# An antibody Fv against a cyclophilin TM1367-like domain

A tryptophan on one of the target's strands offers its broad indole ring to the antibody, and several VL side chains gather around it. Nearby, a loop carrying an arginine faces VH. The target is a cyclophilin TM1367-like domain-containing protein from Bacteroidota. All structures and binding changes here are computed from modelled interfaces, not measured.

Target sequence: MMINIRFPRYRVEAELYDTPTGHALYDSLPITRNVIRWGDEIYFEVPVTSILEPGAKAEVQAGDLAYWPNMPAFCIFFGPTPVSRGAQPVAASPVNVVGRLKVLDLQQLKGIHEGENVTLERVS

Starting Fv: VH: EVQLQESGPSLVKPSQTLSLTCSVTGVSVTSEYLNWIRKFPGNKFEYMGYISESGYIDYNPSLKSRISFTRDTSKNQFYLKLNSVTTEDTATYYCAIGPELIWGAGTTVTVSS VL: DVVMTQSPVSLPVSLGDQASISCRSSQSLLHPLLGLFLHWFLQKPGQSPKLLIYKGSNRASGVPDRFSGSGSGTDFTFKISRVEAEDLGVYFCFQDFTRPITFGGGTKLEIK

Structure prediction before any mutation:
């Protein structure tokens, strides 16, 4: 399932995986929120109730899209978080990996600041 | 007991490269985050970046074109190089380790012709 | 970058007084699970910086209970209940919620 992630000065396509949480996210689009930054992670609240799925994990990869049930949040990981031990992104607690960015542009993603607008929307 | 000690030149000429060493005792440099921080005149601190336990390096973007970190696990040391220094790089330089930041004593570097 | 604004710049006190230092951040430092990413340290003249309070309110090992921290997502307070001569120096807040780590401008605690 293809989506756009749109910021004021940057837009990237992403894929949501064929999982229960991925479908729940896709069915709830569009979503517009303000970004929260936590290291090299962007996240924001989503109106999606889901549970952790088999294979939920805290250690993810740069470019991963995830659902974090605690807020609940949609998460975009693009580098280390404050709890990472190295280059690998690490979530604060286990997440459902629900998709990936089609292009990982670190320069653009690192330039997105706390409080900026973000829209998740279906490609079509 | 964990201790850190910075060493290097106290005076560097403009356009030269500043090289500093942090010597660590009481813990391995491979088991800790290895940080460099500097304090300018007027109590202004600037975080310069770190080497992670796995060897991943993240520099402060303001310095990324001029700075490099390395470490030597056999000597239990880690290093700072800062290229093309100006008088604005005059500061006390600290190394620090871990998430709770155990600081070294600091070494004052003056950049002057 | 997260701007850390610290006040006052200088805090003259008498020994035994209570001291209070303010720090403000340009964005929230509150993680919904992990708590506050705001910390306090002291640098005494001629000494290494020493961590006093981490995660907003937790005293570092060996720090006396006369030192305390409190705050919300953007407004933080550091207190000394009864100032002793050994407490004199410059106090700093800093955040590690996002990179780069940024520091307050410091508060010099000094005798009246």
């Amino acid at each position: 399932m293809m989506i756009n992630i749109r910021f004021p000065r940057y837009r990237v396509e992403a894929e949501l995986y064929d999982t229960p949480t991925g479908h729940a996210l896709y069915d709830s689009l569009p979503i517009t929120r303000n970004v929260i930054r936590w290291g090299d992670e962007i996240y924001f609240e989503v109106p999606v109730t889901s549970i952790l799925e088999p294979g939920a994990k805290a250690e993810v990869q740069a470019g991963d899209l995830a659902y974090w049930p605690n807020m609940p949040a949609f998460c975009i990981f693009f580098g280390p978080t404050p709890v990472s031990r190295g280059a690998q992104p690490v979530a604060a607690s286990p997440v459902n990996v629900v998709g990936r960015l089609k292009v990982l542009d670190l320069q653009q993603l690192k330039g997105i600041h706390e409080g900026e607008n973000v829209t998740l929307e279906r490609v079509s | 007991e964990v201790q850190l000690q910075e060493s290097g030149p106290s005076l560097v000429k403009p356009s030269q490269t500043l090289s500093l060493t942090c010597s660590v005792t009481g813990v391995s440099v491979t088991s800790e985050y290895l940080n460099w921080i500097r304090k300018f005149p007027g109590n202004k601190f600037e975080y310069m970046g770190y080497i992670s336990e796995s060897g991943y390096i993240d520099y402060n973007p303001s310095l990324k074109s001029r700075i490099s970190f390395t470490r030597d696990t056999s000597k239990n040391q880690f290093y700072l190089k800062l290229n093309s220094v100006t008088t604005e790089d005059t500061a006390t330089y600290y190394c620090a380790i871990g998430p709770e930041l155990i600081w070294g004593a600091g070494t004052t570097v003056t950049v002057s012709s | 970058d997260v701007v850390m604004t610290q006040s006052p710049v200088s805090l003259p006190v008498s020994l035994g007084d209570q001291a209070s230092i303010s720090c403000r951040s340009s964005q929230s430092l509150l993680h919904p699970l992990l708590g506050l990413f705001l910390h306090w340290f002291l640098q005494k003249p001629g000494q290494s910086p020493k961590l006093l309070i981490y995660k907003g309110s937790n005293r570092a090992s060996g720090v006396p209970d006369r030192f305390s921290g409190s705050g919300s997502g953007t407004d933080f307070t550091f207190k000394i209940s009864r100032v002793e001569a050994e407490d004199l120096g410059v106090y700093f807040c800093f955040q590690d919620f996002t990179r780069p780590i940024t520091f307050g401008g410091g508060t010099k605690l000094e005798i009246k």

Numbering runs sequentially along each chain. Antibody residues are labelled VH or VL, and unlabelled residues belong to the target. Each trial is compared with the baseline, the best design up to that point.

## VL T to N at position 98

VL T98, in CDR-L3, only grazes R37 and G39, which flank the tryptophan, W38. With asparagine here, the Fv is predicted to bind much more tightly, and the mutation enters the baseline.

VL N98 lies against R37 and hydrogen-bonds to the backbone of both R37 and G39. Its amide, which can donate and accept, probably reaches main-chain groups that the shorter threonine cannot use well.

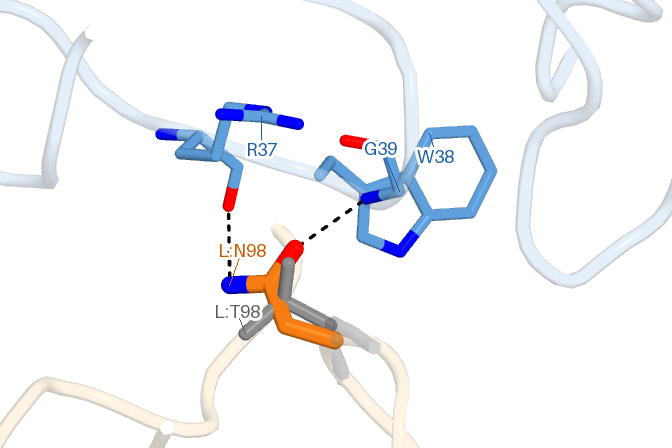
VL T to N at position 98 beside R37, W38 and G39, with the old side chain gray, the new one orange and the target blue. These views use one predicted model apiece and draw its polar contacts as dashes; the description keeps to bonds found in a majority of the models.

## VH E to V at position 53

VH E53, in CDR-H2, rests against R85 and forms a salt bridge with it. The predicted effect of valine is negative, so glutamate stays.

VH V53 makes a backbone-to-backbone hydrogen bond with R85, but its side chain cannot pair with a positive charge. The lost salt bridge is the likely cost.

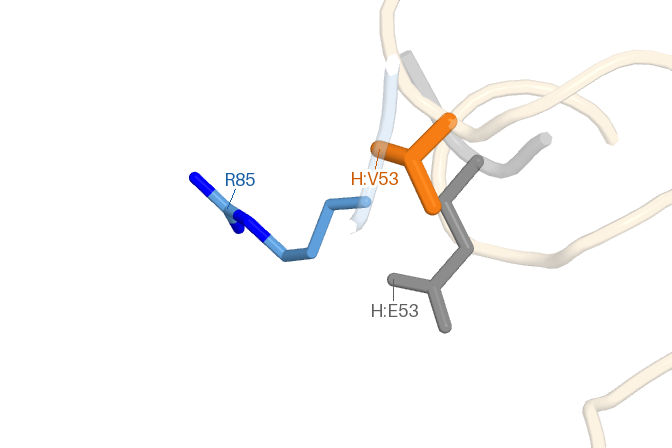
VH E to V at position 53, shown with R85.

## VL F to Y at position 97

VL F97, in CDR-L3, sits against W38 and shares a main-chain hydrogen bond with G39. The tyrosine variant ranks far worse and is dropped.

VL Y97 still meets W38 and hydrogen-bonds to the R37 backbone, but the G39 bond disappears, as does one between VH S52 and the R85 backbone. Accommodating the hydroxyl may shift the Fv enough to disturb both chains.

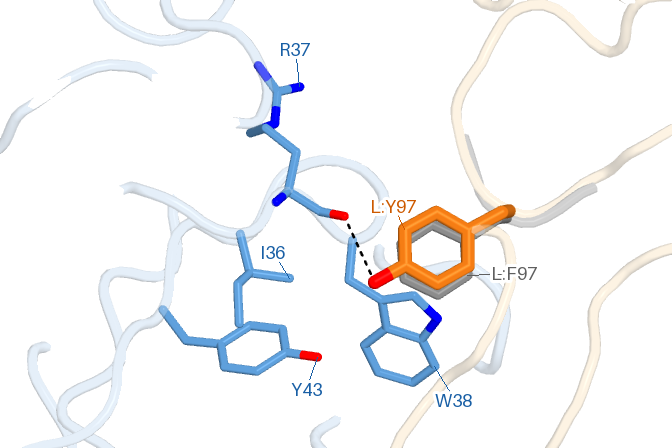
VL F to Y at position 97, shown with I36, R37, W38 and Y43.

## VL H to F at position 31 and F to I at position 37

In CDR-L1, VL H31 contacts W38 and W68, while VL F37 contacts W38 and P82. The double mutant is expected to be a much weaker binder, and neither mutation is kept.

The complex cannot be placed reliably, so its contacts are unknown. Altering two neighbors of W38 may spoil the fit around it, but the trial cannot divide the blame.

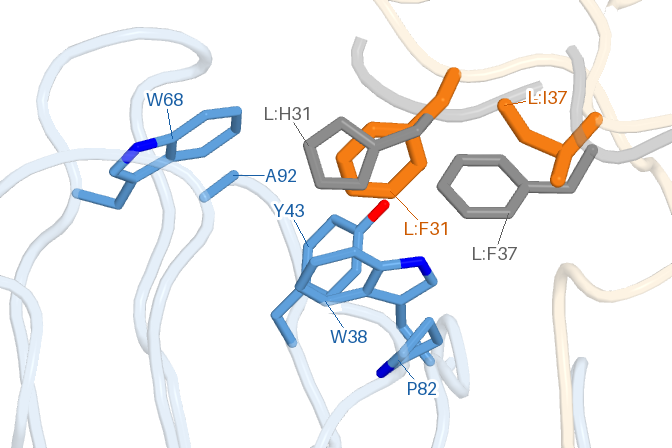
VL H to F at position 31 and F to I at position 37, laid onto the earlier design's pose, with W38, Y43, W68, P82 and A92.

## VL L to E at position 33 and F to W at position 97

VL L33 lies against W68 and A92, and VL F97 against W38, with its backbone bonded to G39. Together the mutations are computed to be strongly unfavorable, and the baseline stands.

Again no trustworthy binding arrangement emerges. A carboxylate may be poorly solvated on this nonpolar patch, and tryptophan may be too bulky beside W38. Either or both could be responsible.

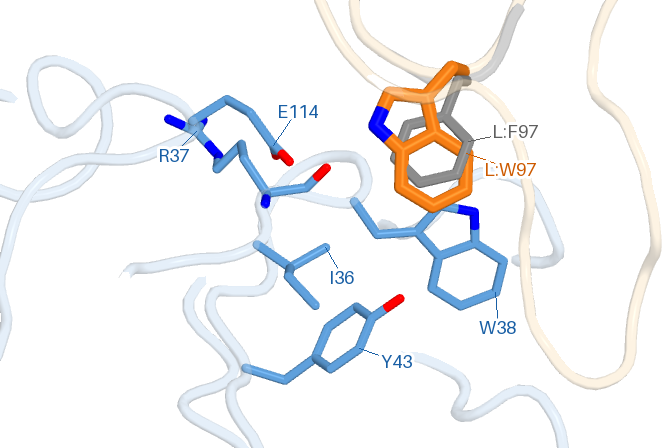
VL F to W at position 97, laid onto the earlier design's pose, with I36, R37, W38, Y43 and E114.

## VL L to I at position 34

VL L34, in CDR-L1, touches W38 and A92. Isoleucine leaves predicted binding essentially unchanged, and leucine is retained.

VL I34 meets the same residues. The isomers share their volume and nonpolar character, which here seem to matter more than where the chain branches.

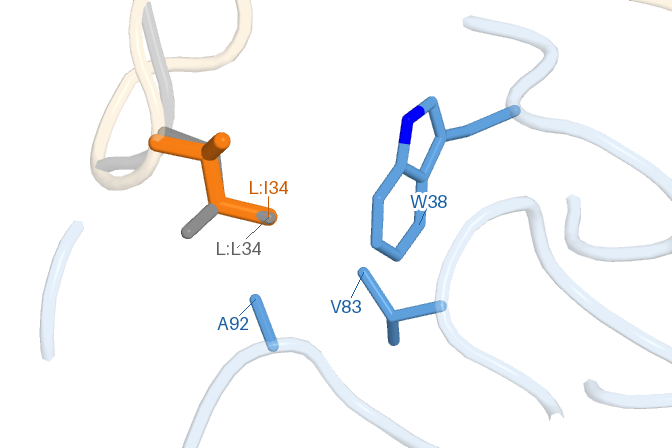
VL L to I at position 34, shown with W38, V83 and A92.

## VH Y to F at position 56

VH Y56, in CDR-H2, covers P80, G86 and A87. The phenylalanine variant ranks about level with the baseline and is not adopted.

VH F56 keeps these contacts, suggesting that the ring does the work and the hydroxyl adds little.

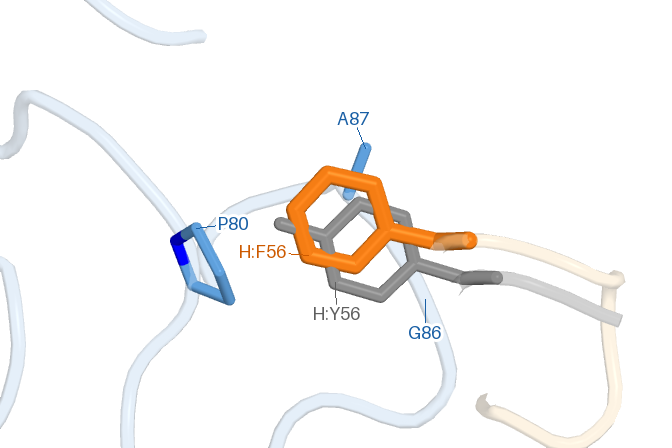
VH Y to F at position 56, shown with P80, G86 and A87.

## VH E to D at position 32 and D to E at position 58

Neither VH E32, in CDR-H1, nor VH D58, in CDR-H2, has a lasting contact with the target. The predicted effect of the pair is positive, and both join the baseline.

VH D32 still has no consistent partner, and VH E58 comes near D40, a like charge that should repel it. The contacts do not explain the gain, and neither mutation can be credited alone.

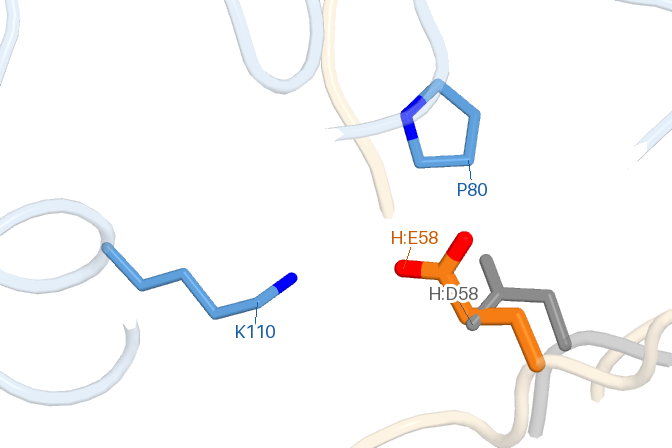
VH D to E at position 58, shown with P80 and K110.

## VH Y to D at position 33

VH Y33, in CDR-H1, hydrogen-bonds to the S84 backbone. With aspartate, the Fv is predicted to bind more tightly, and this variant becomes the baseline.

VH D33 only brushes R85. Elsewhere, VL R99 loses a salt bridge with D40 and a hydrogen bond to the P80 backbone. Extra negative charge near R85, or room freed by removing the ring, may outweigh these losses, though the direct contacts give no clear explanation.

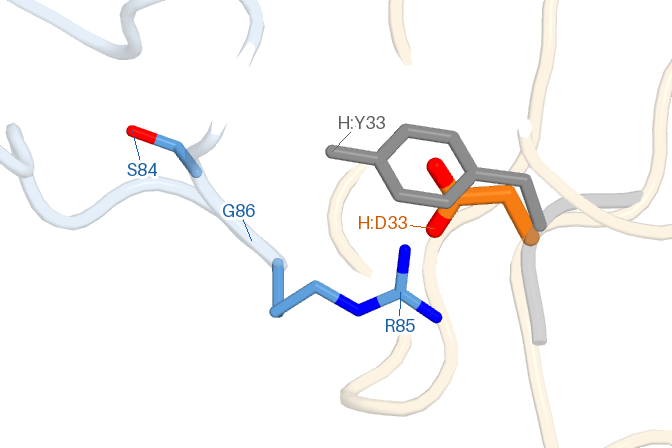
VH Y to D at position 33, shown with S84, R85 and G86.

## VH P to A at position 99

VH P99, in CDR-H3, makes no persistent contact with the target. Alanine is computed to be roughly neutral, so proline remains.

VH A99 is equally unengaged, and the rigidity of proline appears to matter little here.

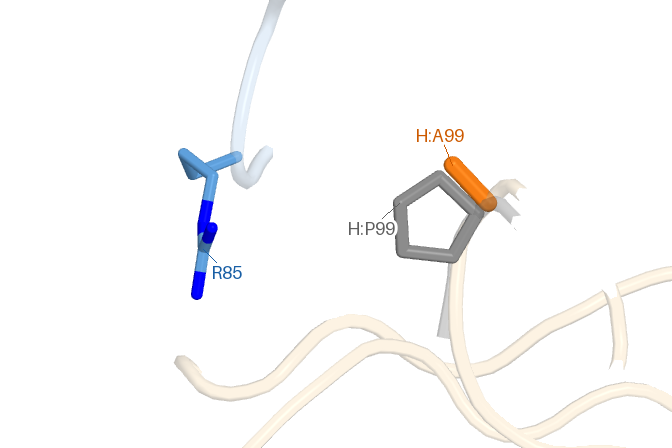
VH P to A at position 99, shown with R85.

## VH S to R at position 52

VH S52, in CDR-H2, lightly touches R85 and G86. The arginine variant is expected to be a weaker binder and is set aside.

VH R52 spreads over S84, R85 and G86 and hydrogen-bonds to the S84 backbone. It also brings a bulky cation beside R85, which plausibly costs more than the added contact returns.

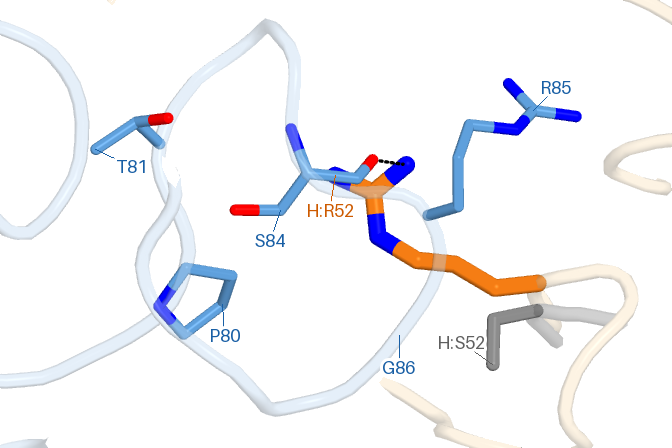
VH S to R at position 52, shown with P80, T81, S84, R85 and G86.

## VH D to Q at position 32 and E to I at position 53

In the current baseline, VH D32 and VH E53 both form salt bridges with R85. The double mutant ranks far worse, so both acids stay.

VH Q32 has no stable contact, and VH I53 merely skims R85. Losing the charge pairing is the likely cause, in agreement with the valine trial, although the share of VH position 32 is not isolated.

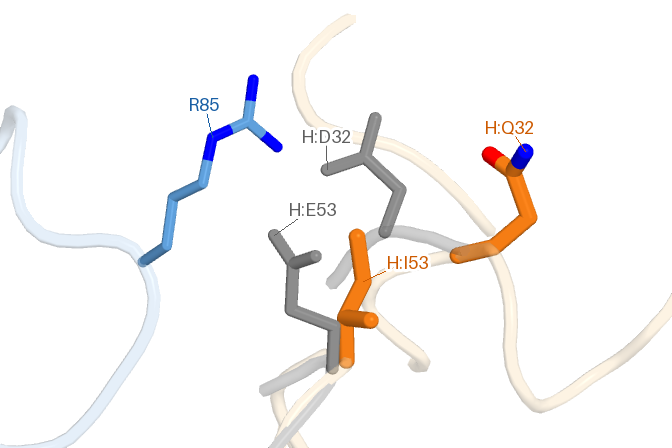
VH D to Q at position 32 and E to I at position 53, shown with R85.

## VL L to Y at position 34

VL L34 rests on W38 and A92. Tyrosine is computed to be highly unfavorable and is not carried forward.

VL Y34 keeps both partners, reaches V83 and hydrogen-bonds to the A92 backbone, so the contacts alone would suggest a gain. Since isoleucine is tolerated, the larger ring may strain a space suited to a medium aliphatic group.

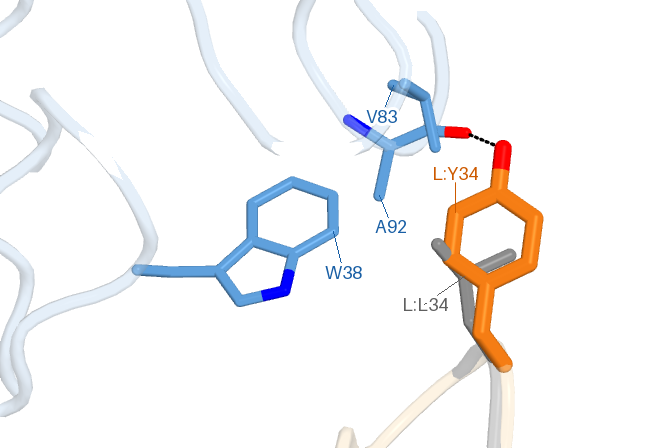
VL L to Y at position 34, shown with W38, V83 and A92.

## VL P to R at position 32 and F to I at position 37

VL P32 lies against Y43 and W68, and VL F37 against W38 and P82. This variant is predicted to bind much more weakly, leaving the baseline unchanged.

VL R32 gives up Y43, touches W68 and M71, and hydrogen-bonds to the backbone of N70 and M71. VH S54 gains a bond to the R85 backbone, but VL I37 falls out of contact. The lost packing probably outweighs the new bonds, though the mutations cannot be judged separately.

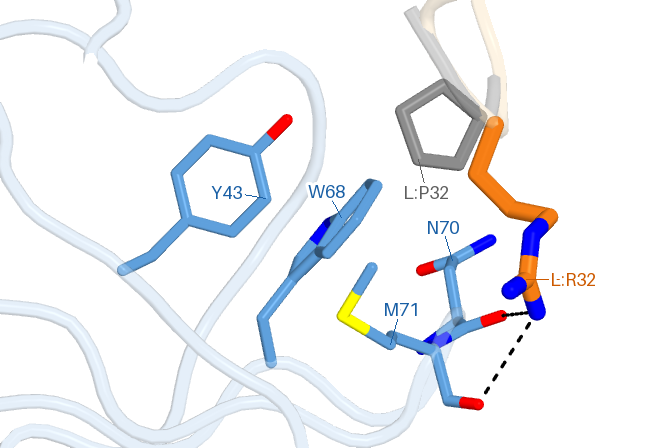
VL P to R at position 32, shown with Y43, W68, N70 and M71.

## VL F to M at position 37

Here VL F37, the partner of W38 and P82, is mutated alone. The predicted effect is strongly negative, and phenylalanine is kept.

VL M37 holds neither partner. Packing is also lost between VH Y56 and P80, VL L34 and A92, and VL N98 and R37. A new salt bridge from VH D33 to R85 and a hydrogen bond from the VL F97 backbone to W38 do not compensate. The rigid ring seems to help seat the whole interface, which also fits both variants carrying isoleucine here.

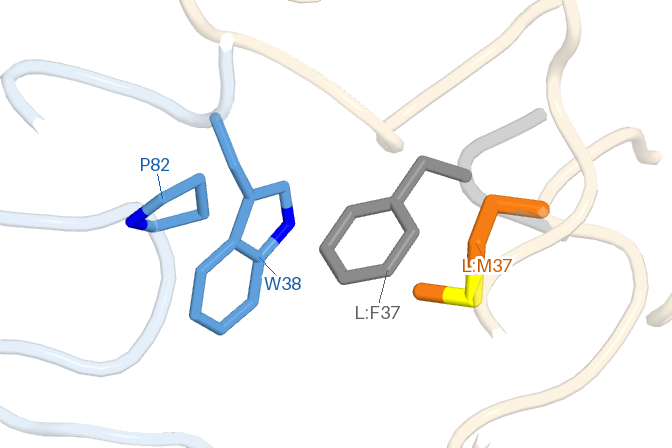
VL F to M at position 37, shown with W38 and P82.

## The resulting design

The best design carries VL T to N at position 98, along with VH E to D at position 32, Y to D at position 33 and D to E at position 58. Its interface is modelled with confidence, and it is predicted to bind much more tightly than the starting Fv.

Final Fv: VH: EVQLQESGPSLVKPSQTLSLTCSVTGVSVTSDDLNWIRKFPGNKFEYMGYISESGYIEYNPSLKSRISFTRDTSKNQFYLKLNSVTTEDTATYYCAIGPELIWGAGTTVTVSS VL: DVVMTQSPVSLPVSLGDQASISCRSSQSLLHPLLGLFLHWFLQKPGQSPKLLIYKGSNRASGVPDRFSGSGSGTDFTFKISRVEAEDLGVYFCFQDFNRPITFGGGTKLEIK

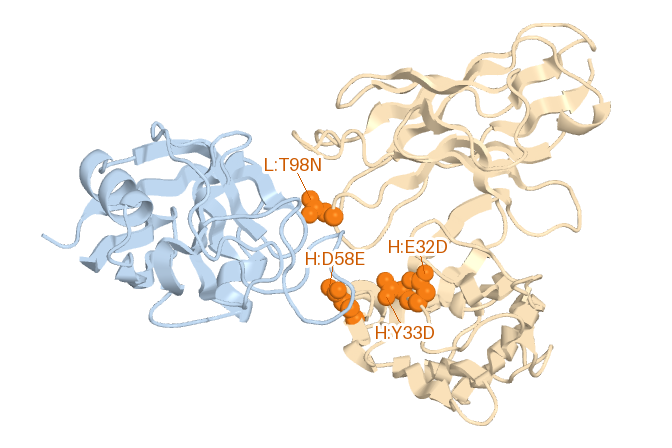
The whole final complex, with the target pale blue, the Fv pale orange and side chains that differ from the start as orange spheres.

## What this target wants from a binder

Around W38 and W68, the predictions favor a closely fitted, mostly nonpolar VL surface: phenylalanine at positions 37 and 97, and leucine or isoleucine at 34. VL H31, P32 and L33 complete this surface, although they are changed only in pairs with other positions. At VL position 98, the preference is for asparagine, whose amide engages the backbone of R37 and G39.

Around R85, the predictions favor acidic VH residues, with D32 and E53 forming salt bridges and D33 nearby. Either tyrosine or phenylalanine at VH position 56 covers P80, G86 and A87.

They disfavor removing the ring at VL position 37, enlarging VL positions 34 or 97, replacing the VH acids beside R85 with neutral residues, and placing arginine at VH position 52. A new hydrogen bond seems to help only when the surrounding fit and charge pairing survive.